Designing an antibody Fv against a Streptomyces GvpL/GvpF gas vesicle protein

This site on a GvpL/GvpF family gas vesicle protein from Streptomyces poses a problem of mixed chemistry. A loop places an arginine between two leucines, and nearby helices intersperse glutamates with nonpolar side chains. A binder must cover the greasy surface without leaving charges buried and unpaired.

Target sequence: MTEVITYAYAVARDTDGVLEAELSGLPGVADAPVHLVHTRHCDDEVAAASPVPAQDFQEAALRTHLEDLDWLESVARAHHRVIEALAARTTVLPLRLATVVAA

Starting Fv: VH: EVQLVQSGAEVKKPGESLRISCKGSGYSETGPYIEWVRQMPGKGLEWMGDILMYLGITNYSPSFQGHVTISADKSISTAYLQWSSLKASDTAMYYCARSSVSTFYLMEYWGQGTLVTVSS VL: DIVMTQTPLSLPVTPGEPASISCKSSQSLEQFSSSGPYLTWYLQKPGQSPQLLIYWASNLGSGVPDRFSGSGSGTDFTLKISRVEAEDVGVYYCQNSQLFMVTFGQGTKLEIK

Computed backbone of the complex, before any changes:
């Protein structure tokens, strides 16, 4: 599997530029790394996101997987772990579970 | 068939605590959310927050964060909405609704509502 | 925050005539979804709980008559009733469930004149 899409966790403010280092090593959904992407809105606004396999996270696959309670628990716990890590440092605007960026 | 049955109407005084309930039946096998929605007299619908029943994970509208507590007892399929200290401005109809992540939070099933009146 | 703005707020109609309700969002509802937009319409009949009418902008809820239709994308959405019937009276709400929170429009009260 070589195709990836973006799973988004939250929008946050990274005024000091230290937020990425504080997320280092934090496993995201599907054990993927968590990255910060600057939005085009302003310089200190970032989105927290992970690259995830398209096969498992494109919308049709998500509809199926999210009916599996063990899979839902895994995604929900990772999602909230990332939000909690961000919220300990800054103002966070959390996104809902299963928010993926269209290709 | 999914049903959501809410606890009965309440008449309270400012400063009192209150917990209202929403009991579900006719379960889906997916992980349901219970959504809480406020409707002040003569006003529209306001989303308060929700809870993922099986895991107890809550989300709150910023307008309600810190003002109410959402909780659940999954052993009896019941979600709760709770105030530690009611205000007159909490007078409203409160609905619960069921959604799920797999339907992207579609509120397909609604409870009958609980009228809460807070007056001195 | 995403603000949902409905127009008109009051809509008197004659039975048999069409009706149209507008809902505008302060931000695009397609930014984070491949099958979006996640824009839903509810009808709250007098004295009743809200009921699902249209989901994801254009899909009819179960048992909803086909005189109802929904359309729109981005920030602009429309609910249409091709021929209003007496049972259609009530308050119509649009709802965003996409991003980080659920927000409702203010409601449009449809009445028979």
């Amino acid at each position: 599997m070589t195709e990836v899409i973006t799973y988004a966790y939250a929008v946050a403010r990274d005024t000091d530029g230290v937020l990425e280092a504080e997320l280092s090593g934090l496993p995201g959904v599907a054990d993927a790394p968590v990255h910060l992407v600057h939005t085009r809105h302003c310089d200190d606004e970032v989105a927290a996101a992970s690259p995830v396999p398209a096969q498992d996270f494109q919308e049709a696959a998500l509809r199926t997987h999210l009916e599996d309670l063990d899979w839902l628990e895994s995604v929900a716990r990772a999602h909230h772990r990332v939000i909690e890590a961000l919220a300990a440092r800054t103002t966070v605007l959390p996104l809902r579970l299963a928010t993926v960026v269209a290709a | 068939e999914v049903q959501l049955v809410q606890s009965g109407a309440e008449v309270k005084k400012p400063g009192e605590s209150l917990r209202i309930s929403c009991k579900g039946s006719g379960y889906s096998e997916t992980g349901p959310y219970i959504e809480w929605v406020r409707q002040m007299p003569g006003k529209g619908l306001e989303w308060m927050g929700d809870i993922l029943m099986y895991l107890g994970i809550t989300n709150y509208s910023p307008s309600f964060q810190g003002h109410v507590t959402i909780s659940a007892d999954k052993s009896i399929s019941t979600a709760y909405l709770q105030w530690s200290s009611l205000k007159a401005s909490d007078t409203a109809m409160y609905y619960c609704a069921r959604s799920s992540v797999s339907t992207f939070y579609l509120m397909e099933y609604w409870g009958q509502g609980t009228l809460v009146t807070v007056s001195s | 925050d995403i603000v949902m703005t409905q127009t008109p707020l009051s809509l008197p109609v004659t039975p048999g005539e069409p009706a149209s309700i507008s809902c505008k969002s302060s931000q695009s509802l397609e930014q984070f979804s491949s099958s979006g937009p996640y824009l839903t319409w509810y009808l709250q009949k007098p004295g009743q709980s809200p009921q699902l009418l249209i989901y994801w902008a254009s899909n009819l809820g179960s048992g909803v008559p086909d005189r109802f239709s929904g359309s729109g994308s981005g920030t602009d959405f429309t609910l249409k009733i091709s021929r209003v019937e007496a049972e259609d009276v009530g308050v119509y709400y649009c709802q965003n469930s996409q991003l980080f929170m659920v927000t409702f429009g203010q409601g449009t009260k449809l009445e028979i004149k």

Every structure and effect described here comes from computer modelling of the interface, not from measurement. Binder residues are marked heavy or light and numbered sequentially along each chain. Each variant is made from, and compared with, the incumbent, meaning the best design so far.

At the start, heavy E35 and D50 form salt bridges with target R96, and heavy Y105 lies against it. CDR-H2 meets target E73 and H80, while light F100 covers target L93 and L95.

What happens with heavy F104W + light S97R + light F100Y + light V102L?

Prediction: The variant ranks lower. In the incumbent, heavy F104 rests on target E59 and R63, light F100 covers two leucines, and light S97 and V102 graze target R96. With all four CDR3 positions enlarged, no reliable pose emerges, and no single substitution can be blamed.

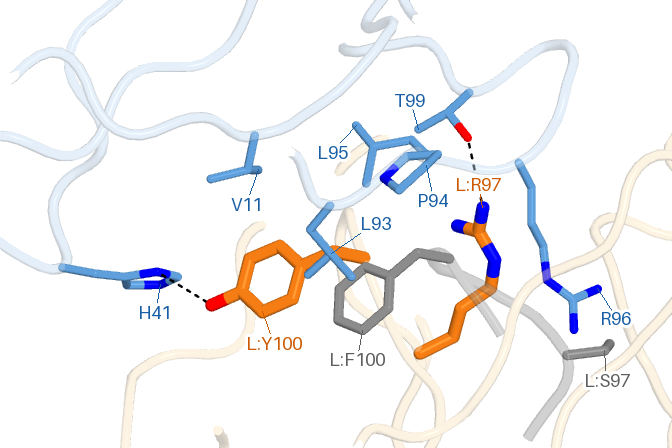
Light F100Y and S97R near target L93, L95 and R96, with old side chains gray, new ones orange and target residues blue. Only one of the repeated predictions is pictured each time, with dashes for its possible hydrogen bonds; the text goes by what most predictions agree on, which may be fewer bonds.

How does heavy N59D, in CDR-H2, fare?

Prediction: Predicted affinity is lower. The asparagine only brushes target H80, and the aspartate variant cannot be placed with confidence. The added charge may be unwelcome, but so slight a contact explains little.

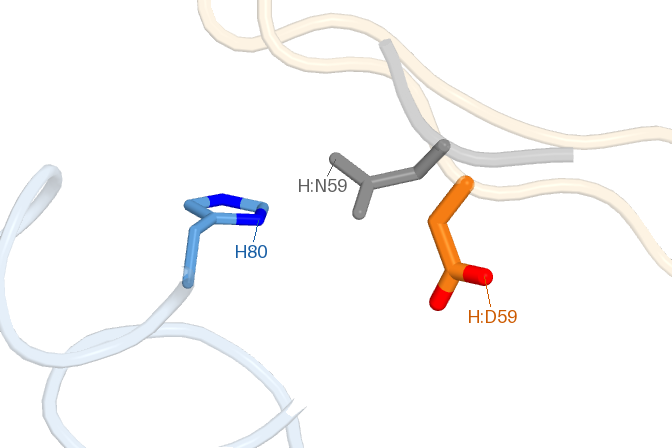
Heavy N59D beside target H80.

What does light F32I do in CDR-L1?

Prediction: It is computed to be unfavorable. Phenylalanine lies against target T99, whereas isoleucine leaves the docking uncertain. A branched side chain may be a poor replacement for a flat ring here.

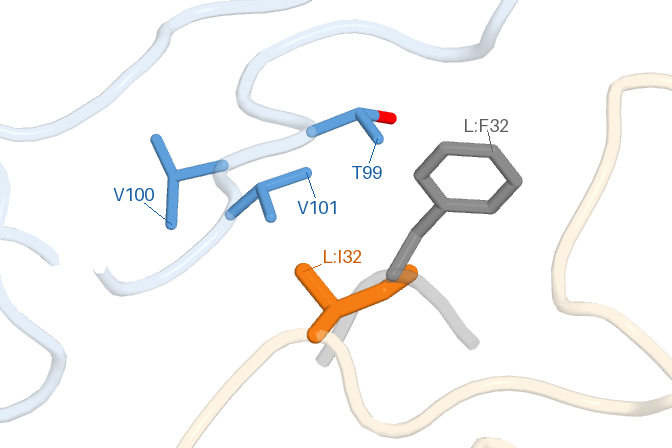
Light F32I with target T99, V100 and V101.

What follows from heavy E35W, in CDR-H1?

Prediction: The substitution is predicted to be deleterious, and the starting design remains the incumbent. Tryptophan cannot reproduce the glutamate's salt bridge to target R96, and the complex is poorly defined. Both lost charge and added bulk could contribute.

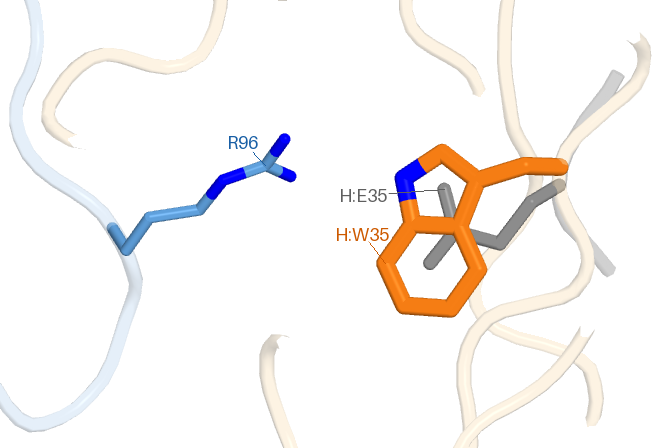
Heavy E35W beside target R96.

What is the effect of light L99S, in CDR-L3?

Prediction: Predicted affinity is higher, and this variant becomes the incumbent. Leucine only skims target L95 and R96. Serine contacts target T99 and makes a backbone-to-backbone hydrogen bond with R96.

That arginine also gains packing from heavy Y33 and hydrogen bonds from heavy S99 and the heavy F104 backbone. Meanwhile heavy F104 leaves target E59 and R63, and heavy Y105 loses its bond to target L97. The smaller side chain may let the loops close around the arginine.

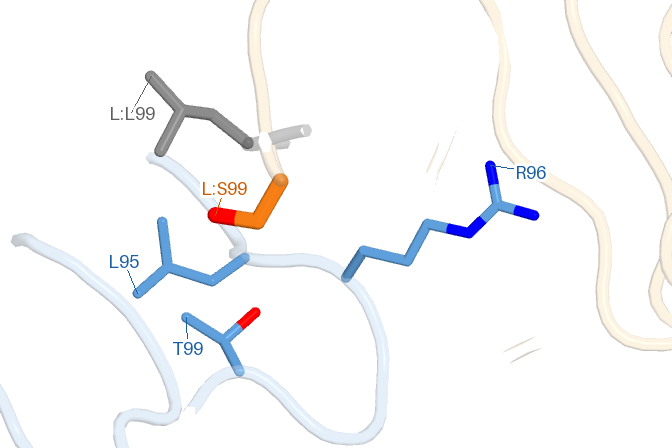
Light L99S with target L95, R96 and T99.

How does heavy S100Y, in CDR-H3, compare?

Prediction: It ranks far lower. Serine makes marginal contact with target R96, and the tyrosine variant has no dependable pose. The ring may disturb the loop in this setting, though the contacts do not show how.

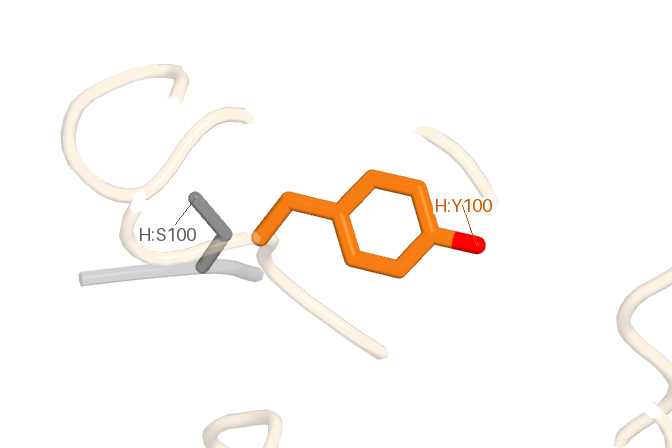
Heavy S100Y laid onto the earlier design's pose, with no target residue near enough to draw.

What about light W56D, in CDR-L2?

Prediction: It is predicted to be severely damaging. The tryptophan has no consistent target contact, yet with aspartate the Fv cannot be positioned reliably. Direct contacts offer no explanation, although the ring might support neighboring loops.

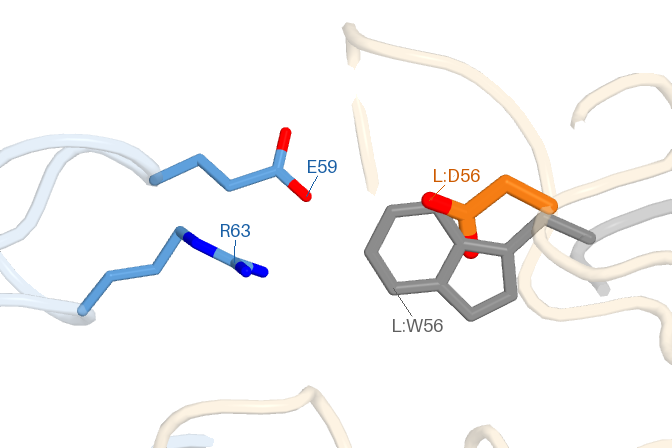
Light W56D with target E59 and R63.

Where does heavy D50Y, in CDR-H2, leave the design?

Prediction: Predicted affinity is much lower. A salt bridge to target R96 is traded for a bulky neutral ring, and no clear binding mode remains. Together with heavy E35W, this suggests that the arginine is best met by both carboxylates.

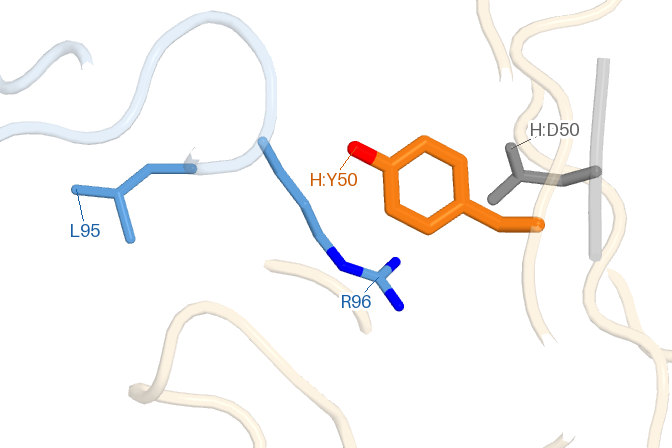
Heavy D50Y near target L95 and R96.

What does heavy F104D do in CDR-H3?

Prediction: It is computed to be strongly unfavorable. In the incumbent, the phenylalanine lies across target R96, A98 and T99, with its backbone bonded to R96. Aspartate gives no trustworthy pose, so another acid near the arginine apparently cannot replace that packing.

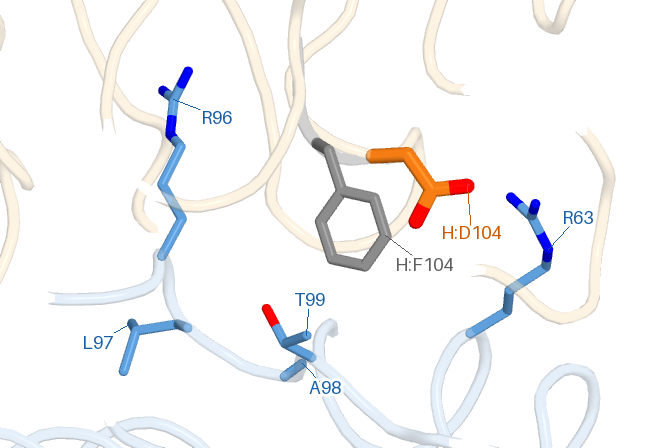
Heavy F104D with target R63, R96, A98 and T99.

And heavy Y105K, at the next position?

Prediction: The variant ranks far below the incumbent. Tyrosine rests against target R96, while the lysine variant's placement is unresolved. Removing an aromatic surface and bringing a positive charge toward arginine are both plausible costs.

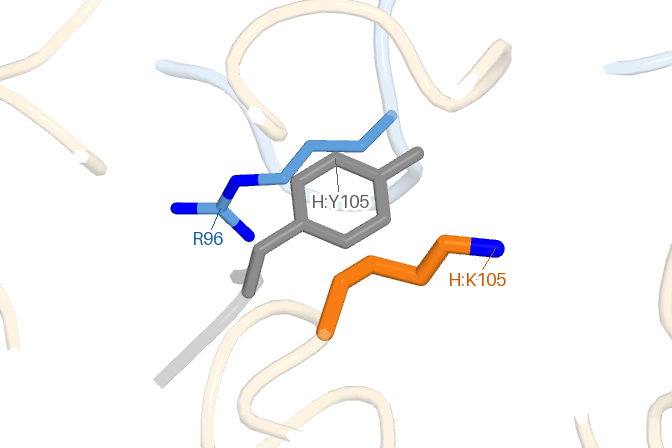
Heavy Y105K beside target R96.

How does light S99R fare?

Prediction: It is predicted to be highly deleterious. Serine touches target T99 and bonds through its backbone to R96, but no contacts can be assigned to the replacement with confidence. A long cationic side chain may be repelled by the target's own arginine.

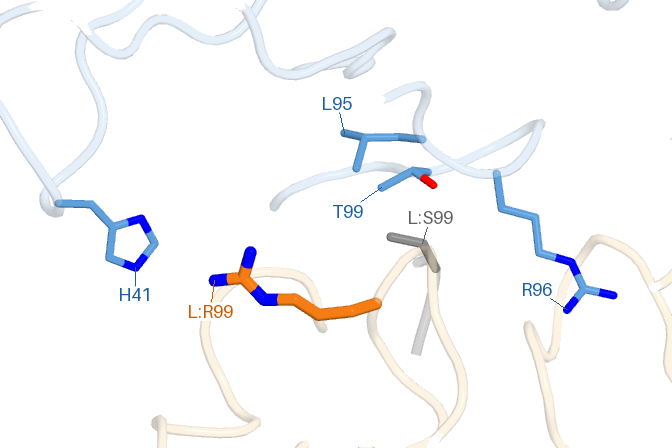
Light S99R with target H41, L95, R96 and T99.

What comes of heavy L55I, in CDR-H2?

Prediction: It is predicted to be beneficial and joins light L99S in the incumbent. Isoleucine keeps the leucine's contact with target E73 and adds a hydrogen bond from its backbone to target R77. Heavy I57 also reaches target A76. Branching closer to the backbone may seat this loop better against the helix.

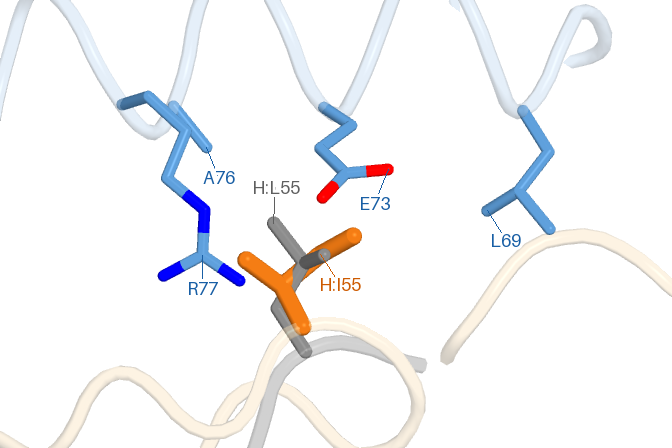
Heavy L55I with target L69, E73, A76 and R77.

What does heavy F104D do on this new incumbent?

Prediction: Predicted affinity is again much lower. The ring covering target R96, A98 and T99 is gone, and the pose is once more uncertain. The change in CDR-H2 does not appear to compensate.

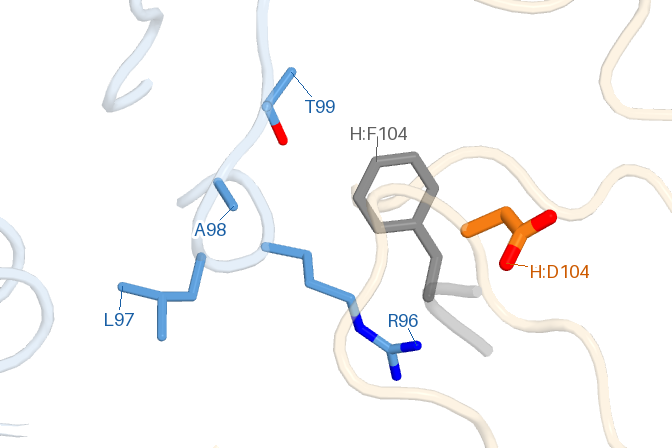
Heavy F104D with target R96, L97, A98 and T99.

How about heavy F104L?

Prediction: It ranks far lower. Leucine still touches target R96 but loses the backbone hydrogen bond and the contacts with target A98 and T99. Heavy Y33 and light S99 also lose their hold on the arginine, although light F100 gains target P94. The phenylalanine seems to organize its neighbors in a way that hydrophobicity alone does not.

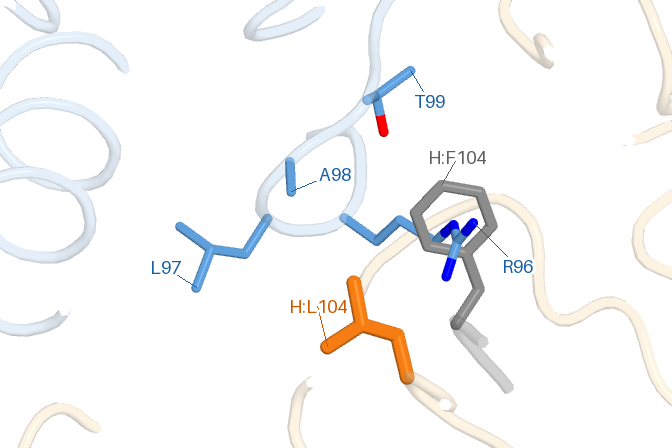
Heavy F104L near target R96, L97, A98 and T99.

What does heavy I57R do in CDR-H2?

Prediction: It is predicted to be highly damaging. Isoleucine sits against target A76 and H80, whereas the arginine variant finds no settled position. A long, charged side chain probably suits this helical patch less well than a compact nonpolar one.

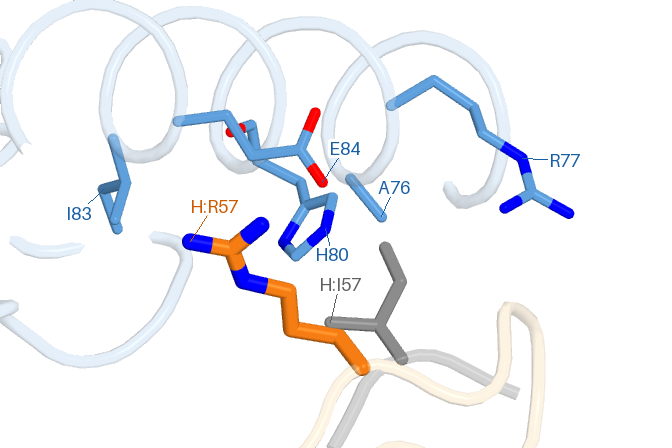
Heavy I57R laid onto the earlier design's pose, with target A76, R77 and H80.

What is the result of heavy F104I?

Prediction: It is computed to be very unfavorable. Where phenylalanine spans target R96, A98 and T99, isoleucine yields no convincing pose. The results for aspartate, leucine and isoleucine all fit a need for a broad ring in this arrangement.

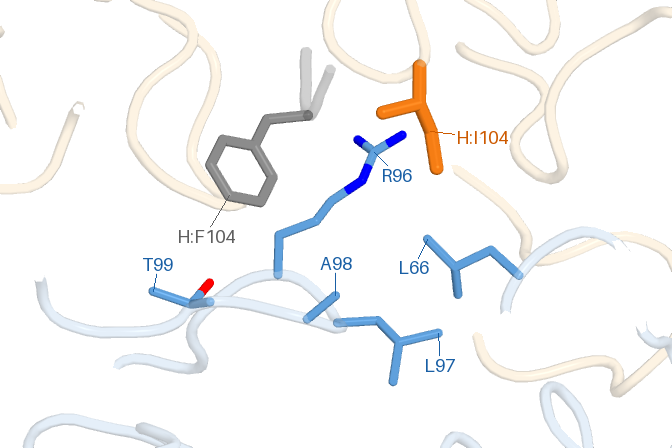
Heavy F104I laid onto the earlier design's pose, with target R96, A98 and T99.

What happens with heavy S100Y + light Q31I + light S99F + light F100I?

Prediction: The variant ranks higher, and all four substitutions enter the incumbent. The pose shifts. In CDR-L1, light Q31 only grazes target H41, while isoleucine covers target V11 and T39 and pairs its backbone with that of R40. Light F99 trades the serine's contacts with target R96 and T99 for L93 and L95, the leucines previously under light F100. Light I100 lies along target P94, L95 and R96, bonding backbone to backbone with P94. Heavy Y100 brushes target L66 instead of R96.

Heavy Y54 and I55 gain target L69 and L72, respectively, and heavy Y105 recovers its bond to the target L97 backbone. Target R96 loses packing from heavy Y33 and hydrogen bonds from heavy S99 and F104. Broader nonpolar coverage may outweigh those losses, but no single substitution can take the credit. Heavy S100Y alone ranks far lower on an earlier incumbent, so its effect may depend on its surroundings.

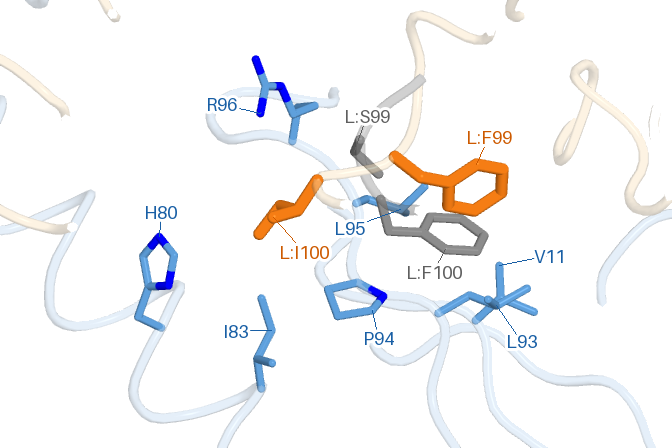
Light F100I and S99F near target L93, P94, L95 and R96, with the old binder laid onto the new pose.

How does heavy S102L, in CDR-H3, fare?

Prediction: It is predicted to be advantageous and is kept. Serine hardly reaches target R63 and L66, whereas leucine rests on both, plausibly filling space beside the helix. Heavy T30 exchanges a hydrogen bond to the target E67 backbone for one to its side chain, light Q98 moves from target L95 to T99, and light F32 loses target V37.

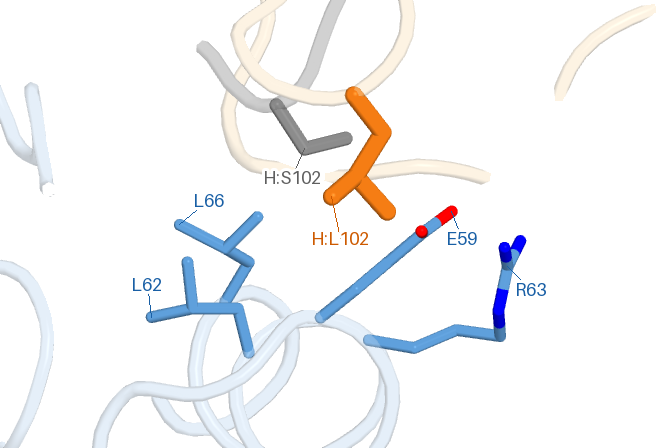
Heavy S102L with target E59, L62, R63 and L66.

This variant is the best overall, ranking far higher than the start with a confidently modelled interface. Relative to the starting Fv, it carries heavy L55I + S100Y + S102L and light Q31I + L99F + F100I.

Final Fv: VH: EVQLVQSGAEVKKPGESLRISCKGSGYSETGPYIEWVRQMPGKGLEWMGDILMYIGITNYSPSFQGHVTISADKSISTAYLQWSSLKASDTAMYYCARSYVLTFYLMEYWGQGTLVTVSS VL: DIVMTQTPLSLPVTPGEPASISCKSSQSLEIFSSSGPYLTWYLQKPGQSPQLLIYWASNLGSGVPDRFSGSGSGTDFTLKISRVEAEDVGVYYCQNSQFIMVTFGQGTKLEIK

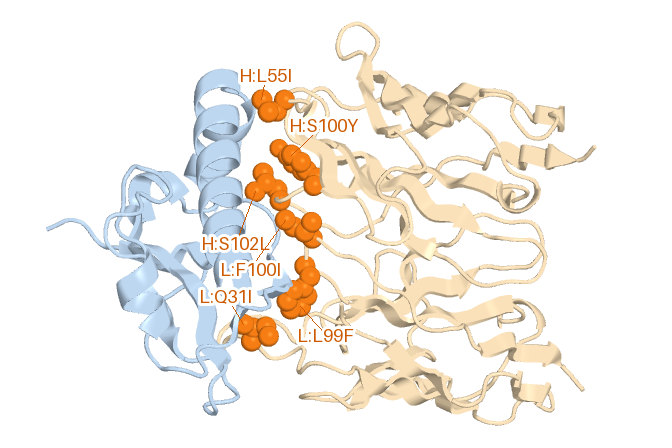
The whole final complex, with the target pale blue, the binder pale orange and side chains that differ from the start as orange spheres.

The predictions favor a binder built around target R96, with acids at heavy 35 and 50, a tyrosine at heavy 105, and backbone hydrogen bonds from CDR-L3. Around that center they favor nonpolar coverage. Light F99 and I100 cover target L93 to R96, and light I31 and F32 reach the strands nearby. On the helices, isoleucines at heavy 55 and 57 meet target L72, E73, A76 and H80, while heavy Y100, V101 and L102 gather around target L66.

The predictions disfavor replacing either acid with a bulky ring, placing positive charge at heavy 57, heavy 105 or light 99, and introducing aspartate at heavy 59, heavy 104 or light 56. Phenylalanine outranks every replacement tried at heavy 104, although it is not a main contact in the final pose. These cautions all come from before the pose shifts, and the best supported is to preserve the two salt bridges to target R96, which appear in both the starting and final models.